# Fitting a nanobody to a cytochrome c biogenesis protein

A surface that mixes charged side chains, small hydroxyl groups and scattered nonpolar patches poses an awkward problem: a binder must cover the nonpolar parts while replacing the hydrogen bonds that buried polar groups would otherwise make with water. The site examined here, formed mainly by helices and an adjoining loop, belonged to a cytochrome c biogenesis protein from Burkholderiales. Every effect reported rests on how a structure prediction model rated the interface, so structures and outcomes alike were computed rather than measured.

Target sequence: MPWLVVTTVGTAGDADRLARLAVEQRLTACAQIERIRSVYRWQGAVHEDAEFRVLFKTAADRVDALMEALRSTHPYALPALHALAVDKAEQAYAVWVHESTRDGGA

Starting nanobody: QVQLVESGGGLVRTGGSLRLSCAASGSISSIRIFKWYRQAPGLQREWIATINKDGLTYYASSVEGRFTGSRENEETVYLYLNNLEPEDTAVYYCEVQLEEGVEEYWGQGTQVTVSS

Predicted structure:
């Protein structure tokens, strides 16, 4: 079954960079980018920012490697970075996610 | 607190090589990652490489195959710059993030200039 990995960045450029890195390294089948508005408390104040959320669609056995790569290349010191298991998926989609995240060997 | 010193920059011709170093001091028990950035005049700072605590490396596509990062020890990393081109001219910065806390520590940078 597929997994969703989610993170947030402050610029479209960083969103594009993380998405391309993950797809090119076969750590994810797909990365989807969306503009969001965030409201949060930080350093004693409430902030509101336009940000970008990136959703990665990957295989269960790639989640740890994907999260490590994202953590290691993330622009934030404390990134919003988490994973969600998919309970049900269309079968052909799940196969495509799995096949898209192989190195082609073994 | 962590202090970072970058060194190894200089003037080099196209096709040349340099080794940059980033040395951390202030004795923090664990550094989670070292990152390398660069900033050319008039451009935004660009992430170019990461070396994590296990020695795994990640590179921006603009430098992959030409730049190599390595970890000397828990407080020092190198960045080997090979096959340098004029567009690699920039101030190169090291950033450190600790296992604990949310603070980013930055050095003052080292200038790399690549002449035709």
């Amino acid at each position: 079954m597929p997994w969703l990995v989610v993170t947030t960045v402050g610029t479209a450029g960083d969103a594009d960079r993380l998405a391309r890195l993950a797809v090119e390294q076969r750590l994810t089948a797909c990365a989807q980018i969306e503009r969001i508005r965030s409201v949060y408390r930080w350093q004693g104040a409430v902030h509101e920012d336009a940000e970008f959320r990136v959703l990665f669609k990957t295989a269960a056995d790639r989640v740890d490697a994907l999260m490590e790569a994202l953590r290691s290349t993330h622009p934030y010191a404390l990134p919003a970075l988490h994973a969600l298991a998919v309970d049900k998926a269309e079968q052909a989609y799940a196969v495509w996610v799995h096949e898209s995240t192989r190195d082609g060997g073994a | 607190q962590v202090q970072l010193v970058e060194s190894g920059g200089g003037l080099v011709r196209t096709g040349g090589s340099l080794r940059l170093s980033c040395a951390a001091s202030g004795s923090i028990s664990s550094i989670r990652i070292f990152k390398w950035y660069r900033q050319a005049p008039g451009l935004q700072r660009e992430w170019i490489a990461t070396i994590n605590k296990d020695g795994l490396t990640y590179y921006a596509s603009s430098v992959e195959g030409r730049f190599t990062g390595s970890r000397e020890n828990e407080e020092t990393v190198y960045l080997y710059l090979n096959n340098l081109e004029p567009e690699d001219t920039a101030v190169y910065y090291c950033e450190v993030q600790l296992e604990e806390g949310v603070e980013e520590y930055w050095g003052q940078g080292t200038q790399v200039t690549v002449s035709s």

Residues were numbered sequentially along each chain, not by an antibody scheme, and CDR1, CDR2 and CDR3 denote the nanobody's variable loops. Each step made one swap in the working design, the best nanobody up to that point.

## 1. Tyr58Phe

With Tyr58Phe in CDR2, the nanobody was predicted to bind more weakly than the starting design. The swap kept the aromatic ring and removed its hydroxyl. Neither sequence could be placed reliably on the target, so no contact explained the difference.

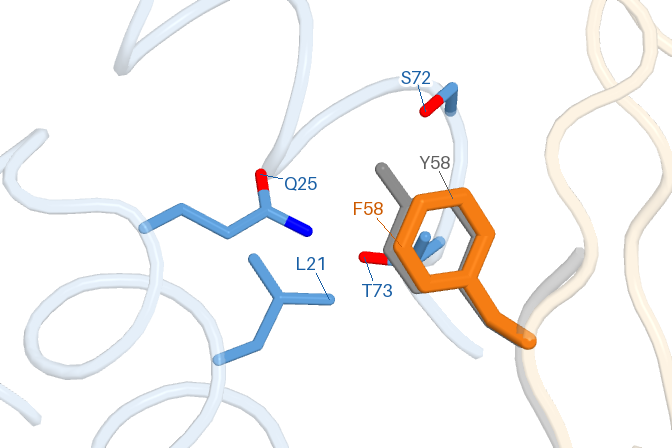
Tyr58Phe near target Leu21, Gln25, Ser72 and Thr73, with the old binder laid onto the new pose (old side chain gray, new orange, target residues blue). These views use one predicted model apiece and draw its polar contacts as dashes; some don't hold up in repeat predictions, and the text doesn't count them.

## 2. Asn52Ala

Asn52Ala, also in CDR2, weakened predicted binding and was dropped. Alanine lacks the amide with which asparagine donates and accepts hydrogen bonds, but with both poses uncertain, no lost partner could be identified.

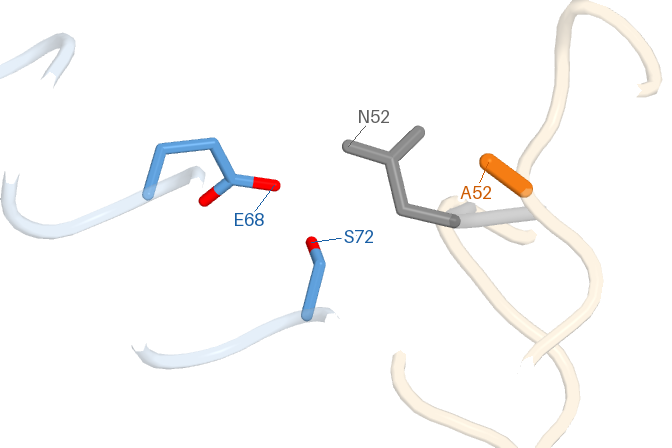
Asn52Ala beside target Glu68 and Ser72.

## 3. Glu104Trp

The CDR3 variant Glu104Trp was predicted to bind more weakly. Trading a negative charge for a large indole ring offered more surface to bury, yet the nanobody still had no well-defined position on the target.

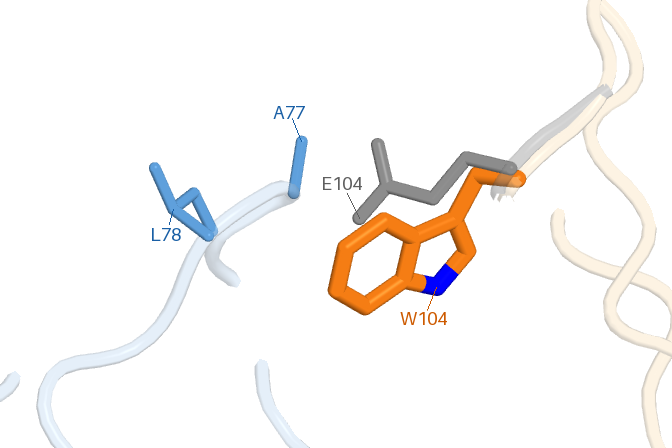
Glu104Trp near target Ala77 and Leu78, with the old binder laid onto the new pose.

## 4. Tyr58Gly

Weaker binding was predicted for Tyr58Gly. Glycine removed the whole side chain and would be expected to loosen the CDR2 backbone, though the modelled complexes were too uncertain to show whether either change mattered.

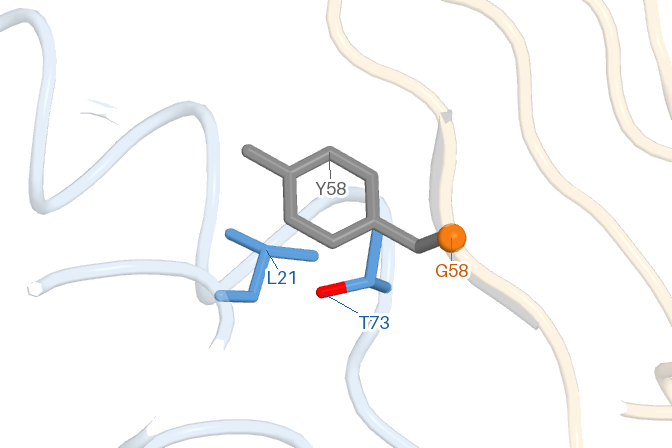
Tyr58Gly near target Leu21 and Thr73, with the old binder superimposed on the new pose.

## 5. Tyr58Asn

Tyr58Asn was likewise predicted to bind more weakly than the start. Asparagine kept some hydrogen-bonding capacity but gave up the ring's reach and flat face. No dependable contacts were available to interpret the loss.

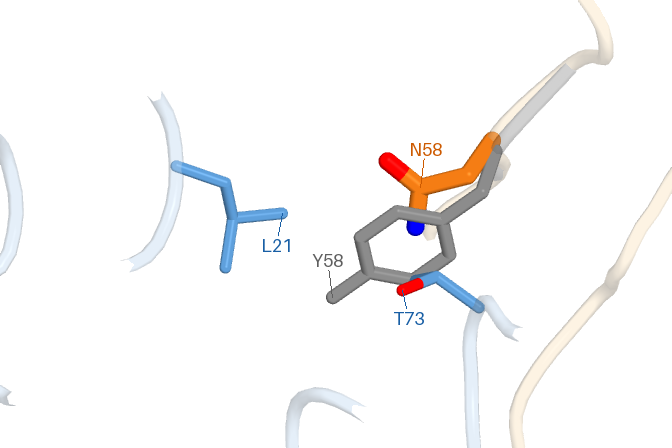
Tyr58Asn near target Leu21 and Thr73, with the old binder laid onto the new pose.

## 6. Glu104Ser

After Glu104Ser, the nanobody was expected to bind more weakly, and its placement remained unresolved. Neither a small nor a large neutral residue had improved on this CDR3 glutamate, suggesting that removing its charge was not enough to help.

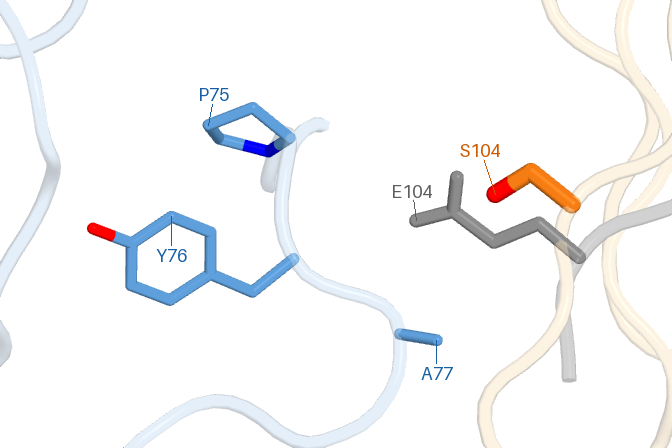
Glu104Ser beside target Pro75, Tyr76 and Ala77.

## 7. Arg32Val

In CDR1, Arg32Val gave weaker predicted binding, leaving the starting sequence as the working design. A long, positively charged side chain became a short, branched, nonpolar one. Without a trustworthy pose for either, the cause stayed open.

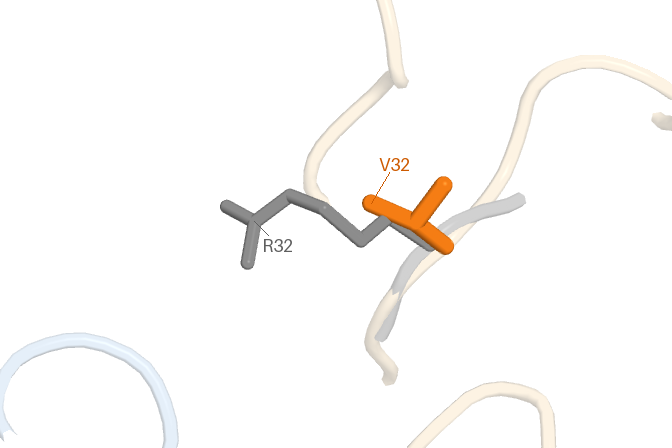
Arg32Val with the old binder laid onto the new pose and no target residue near enough to draw.

## 8. Ile33Val

The CDR1 variant Ile33Val was predicted to bind more tightly and became the working design. The nanobody now took up a credible pose, in which Val33 just grazed target Ser72. So light a contact hardly explained the gain. Valine is isoleucine shortened by one carbon, and the smaller bulk may have let the loop settle against the target helix while staying nonpolar.

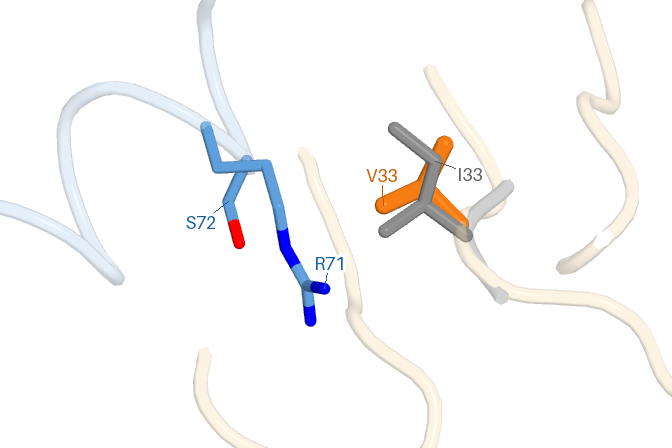
Ile33Val beside target Arg71 and Ser72.

## 9. Tyr58Asp

Tyr58Asp was predicted to bind far more weakly than the new working design. Binder Tyr58 had rested against target Ala69, Ser72 and Thr73, whereas the aspartate variant could not be positioned with confidence. These small helix residues plausibly suited a broad ring, and none offered a positive charge to offset burying a carboxylate.

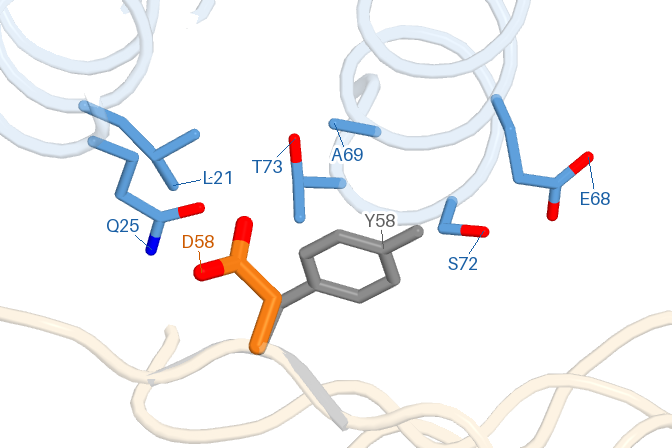
Tyr58Asp laid onto the earlier pose, with target residues including Ala69, Ser72 and Thr73.

## 10. Arg32Lys

With Arg32Lys, predicted binding became much weaker. Binder Arg32 had lain against target Arg71 despite their like charges, and the lysine variant had no reliable pose. Arginine's flat guanidinium group can stack on another, so lysine may have kept the repulsion while losing the shape that compensated for it.

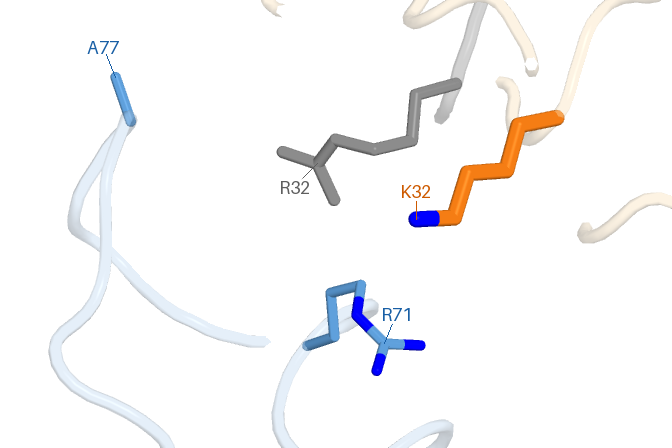
Arg32Lys beside target Arg71 and Ala77.

## 11. Tyr58Phe

Made on the design carrying Val33, Tyr58Phe was again predicted to bind more weakly. Phenylalanine could in principle cover target Ala69, Ser72 and Thr73 as tyrosine had, yet the pose became uncertain. No hydrogen bond had been seen for the tyrosine hydroxyl, so the contacts did not account for the result.

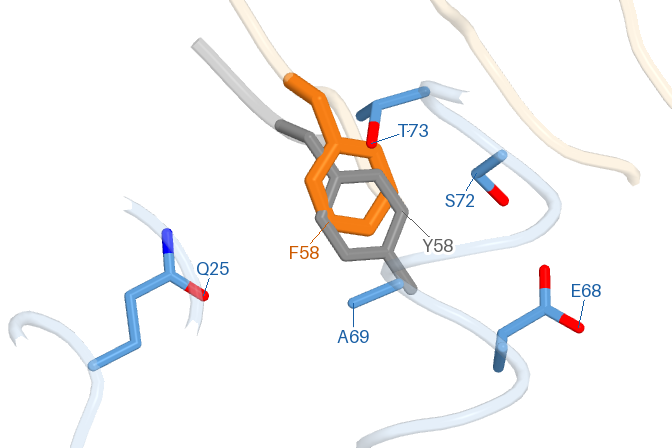
Tyr58Phe among target Gln25, Glu68, Ala69, Ser72 and Thr73.

## 12. Asn52Leu

The Asn52Leu variant was expected to bind far more weakly and was discarded. Binder Asn52 had formed a hydrogen bond to target Glu68, and with leucine no clear binding mode remained. Leucine's side chain cannot donate such a bond, so it probably left the carboxylate facing hydrocarbon. Alanine, tried earlier, had the same limitation.

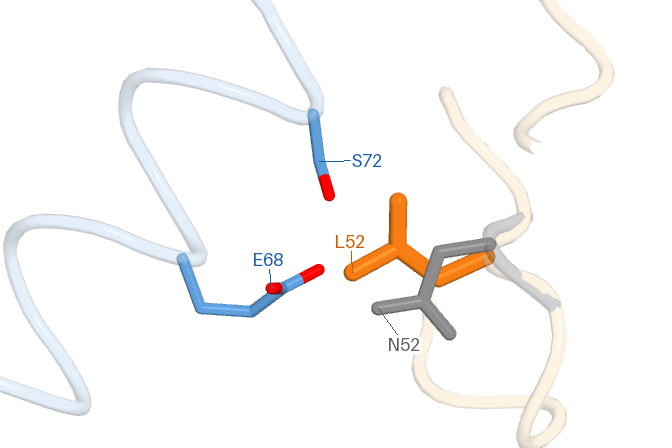
Asn52Leu laid onto the earlier pose, near target Glu68 and Ser72.

## 13. Thr50Ser

With Thr50Ser in CDR2, the nanobody was predicted to bind far more tightly, and the swap joined Val33 in the working design. Binder Thr50 had both pressed against target Ser72 and hydrogen-bonded to its backbone. Serine kept the bond without the packing contact. Because the residues differ only by a methyl group, a reasonable inference was that the methyl had crowded a spot where the hydroxyl did the useful work.

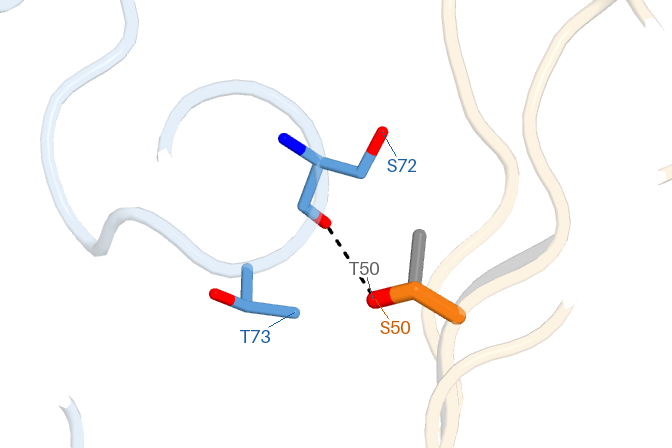
Thr50Ser beside target Ser72 and Thr73.

## 14. Val33Asp

Val33Asp led to weaker predicted binding, so valine stayed. Binder Val33 had by now sat against target Ser72. Aspartate kept that contact, added a hydrogen bond to Ser72 and formed a salt bridge with target Arg71, but also approached the like charge of target Glu68. Elsewhere, binder Ser50 gained packing against Ser72, while binder Gln97 lost its contact with target Ala77. Repulsion, the cost of stripping water from a carboxylate and the lost CDR3 contact may together have outweighed the new bonds.

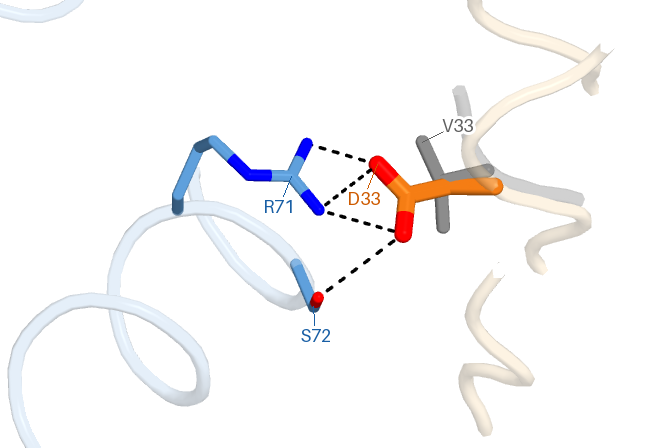
Val33Asp beside target Arg71 and Ser72.

## 15. Tyr58Asp

Repeated with Ser50 in place, Tyr58Asp was still predicted to bind far more weakly. The ring's contacts with target Ala69, Ser72 and Thr73 again gave way to an ill-defined pose. The gain at position 50 apparently did not make a short, charged residue tolerable here.

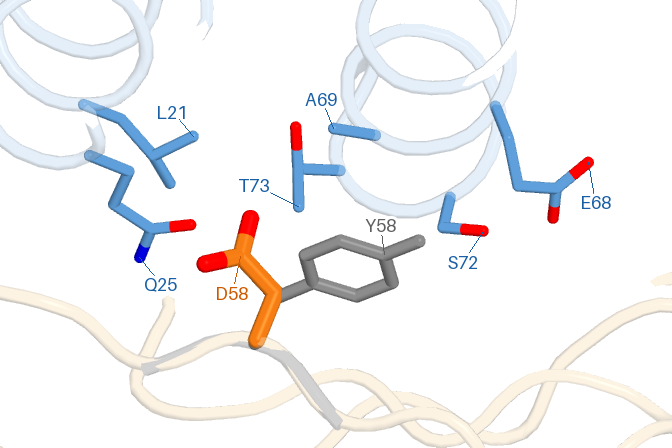
Tyr58Asp superimposed on the earlier pose, with target residues including Glu68, Ala69, Ser72 and Thr73.

## 16. Ser50Phe

Much weaker binding was predicted for Ser50Phe. The swap removed the hydroxyl available to bond with the backbone of target Ser72, and the nanobody could no longer be placed reliably. Together with the preference for serine over threonine, this suggested a tight, polar space with no room for a phenyl ring.

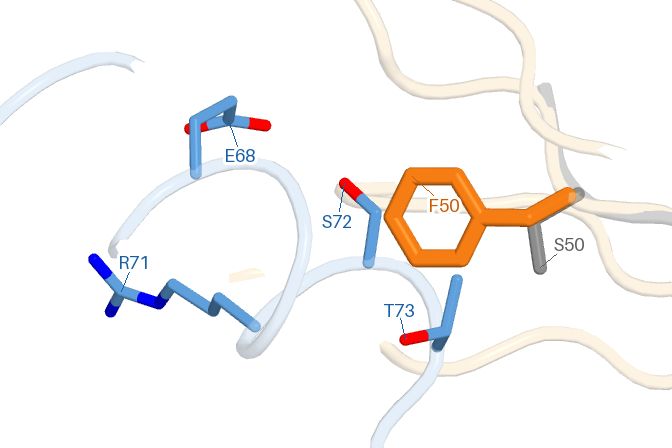
Ser50Phe laid onto the earlier pose, near target Glu68, Arg71, Ser72 and Thr73.

## 17. Arg32Tyr

The Arg32Tyr variant was predicted to bind more tightly and became the working design. Tyrosine preserved the packing against target Arg71 without the opposing positive charge, and it also lay against and hydrogen-bonded to target Ser72. In CDR2, binder Asn52 gained a hydrogen bond to Ser72 and binder Leu56 met target Glu68, although binder Asp54 came near that glutamate's like charge. A flat, neutral side chain with a polar tip seemed to suit this spot, and neither valine nor lysine had offered one.

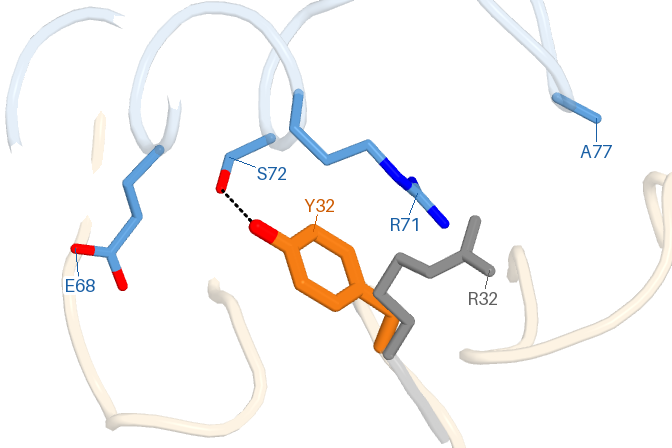
Arg32Tyr among target Glu68, Arg71, Ser72 and Ala77.

## 18. Tyr58Phe

On this background, Tyr58Phe left predicted binding essentially unchanged, and tyrosine was retained. Phenylalanine covered target Ala69, Ser72 and Thr73 just as tyrosine did, implying that the ring supplied the contact. The same swap had been unfavorable in steps 1 and 11, so the hydroxyl may have become dispensable only once the surrounding interface was better anchored.

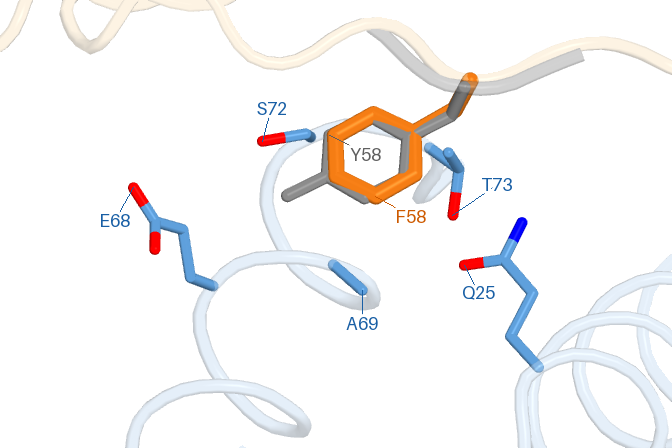
Tyr58Phe with target Gln25, Glu68, Ala69, Ser72 and Thr73.

## 19. Tyr32Leu

With Tyr32Leu, the nanobody was predicted to bind far more weakly, and the swap was rejected. Leucine still touched target Arg71 but lost both the packing and the hydrogen bond at target Ser72. The CDR2 changes of step 17 also reversed: binder Asn52 no longer bonded to Ser72, and binder Leu56 and Asp54 drew away from target Glu68. Tyrosine's advantage therefore appeared to involve its shape and hydroxyl, beyond simply removing a charge.

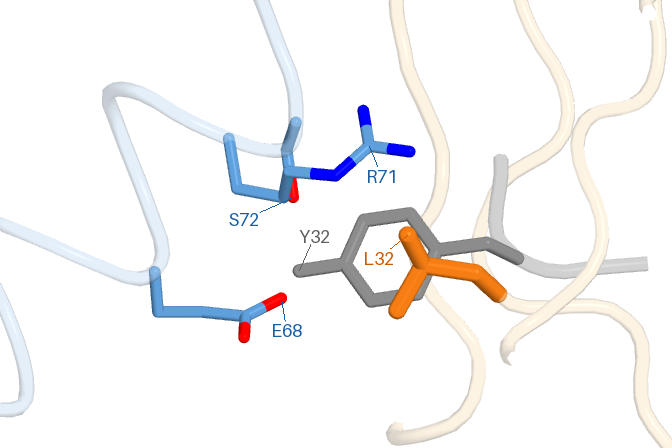
Tyr32Leu beside target Glu68, Arg71 and Ser72.

## The resulting design and the target's preferences

The best design overall: QVQLVESGGGLVRTGGSLRLSCAASGSISSIYVFKWYRQAPGLQREWIASINKDGLTYYASSVEGRFTGSRENEETVYLYLNNLEPEDTAVYYCEVQLEEGVEEYWGQGTQVTVSS

It carried Arg32Tyr, Ile33Val and Thr50Ser and was predicted to bind far more tightly than the start, although its modelled interface was only moderately confident.

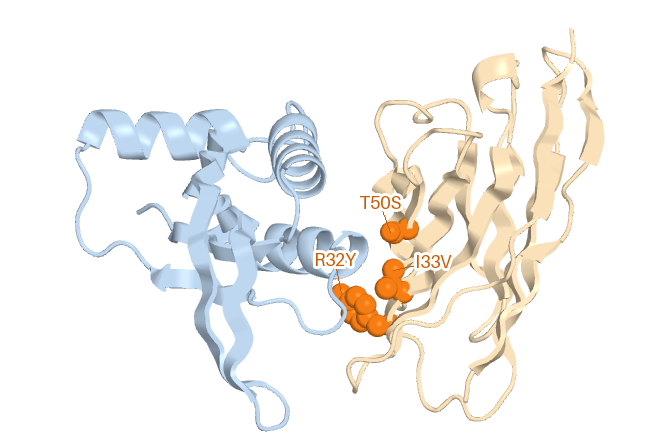
The whole final complex, with the target pale blue, the binder pale orange and the side chains that differ from the start as orange spheres.

The modelled interface centered on target Ser72, which was contacted by binder Tyr32, Val33, Ser50, Asn52 and Tyr58. Around it, the binder's framework Trp47 covered target Arg17, Leu21 and Thr73, its Lys35 hydrogen-bonded to the backbone of target His74, and its Leu98 backbone bonded to target Arg71. In CDR3, Gln97 and Glu104 rested on target Ala77, and Val102 on target Leu78. Of these outer positions only 104 was varied, and glutamate was preferred to tryptophan or serine on the starting design.

In the binder's CDR1, the predictions favored a flat side chain able to hydrogen-bond at position 32, best supplied by tyrosine, and a compact nonpolar one at 33. In CDR2, they favored a small hydroxyl residue at 50, an amide at 52 facing target Glu68, and an aromatic ring at 58, where tyrosine was more dependable across backgrounds than phenylalanine. They disfavored lysine or aliphatic residues at 32, extra bulk at 50, nonpolar replacements at 52, and aspartate at 58 or at 33, even though the latter formed a salt bridge.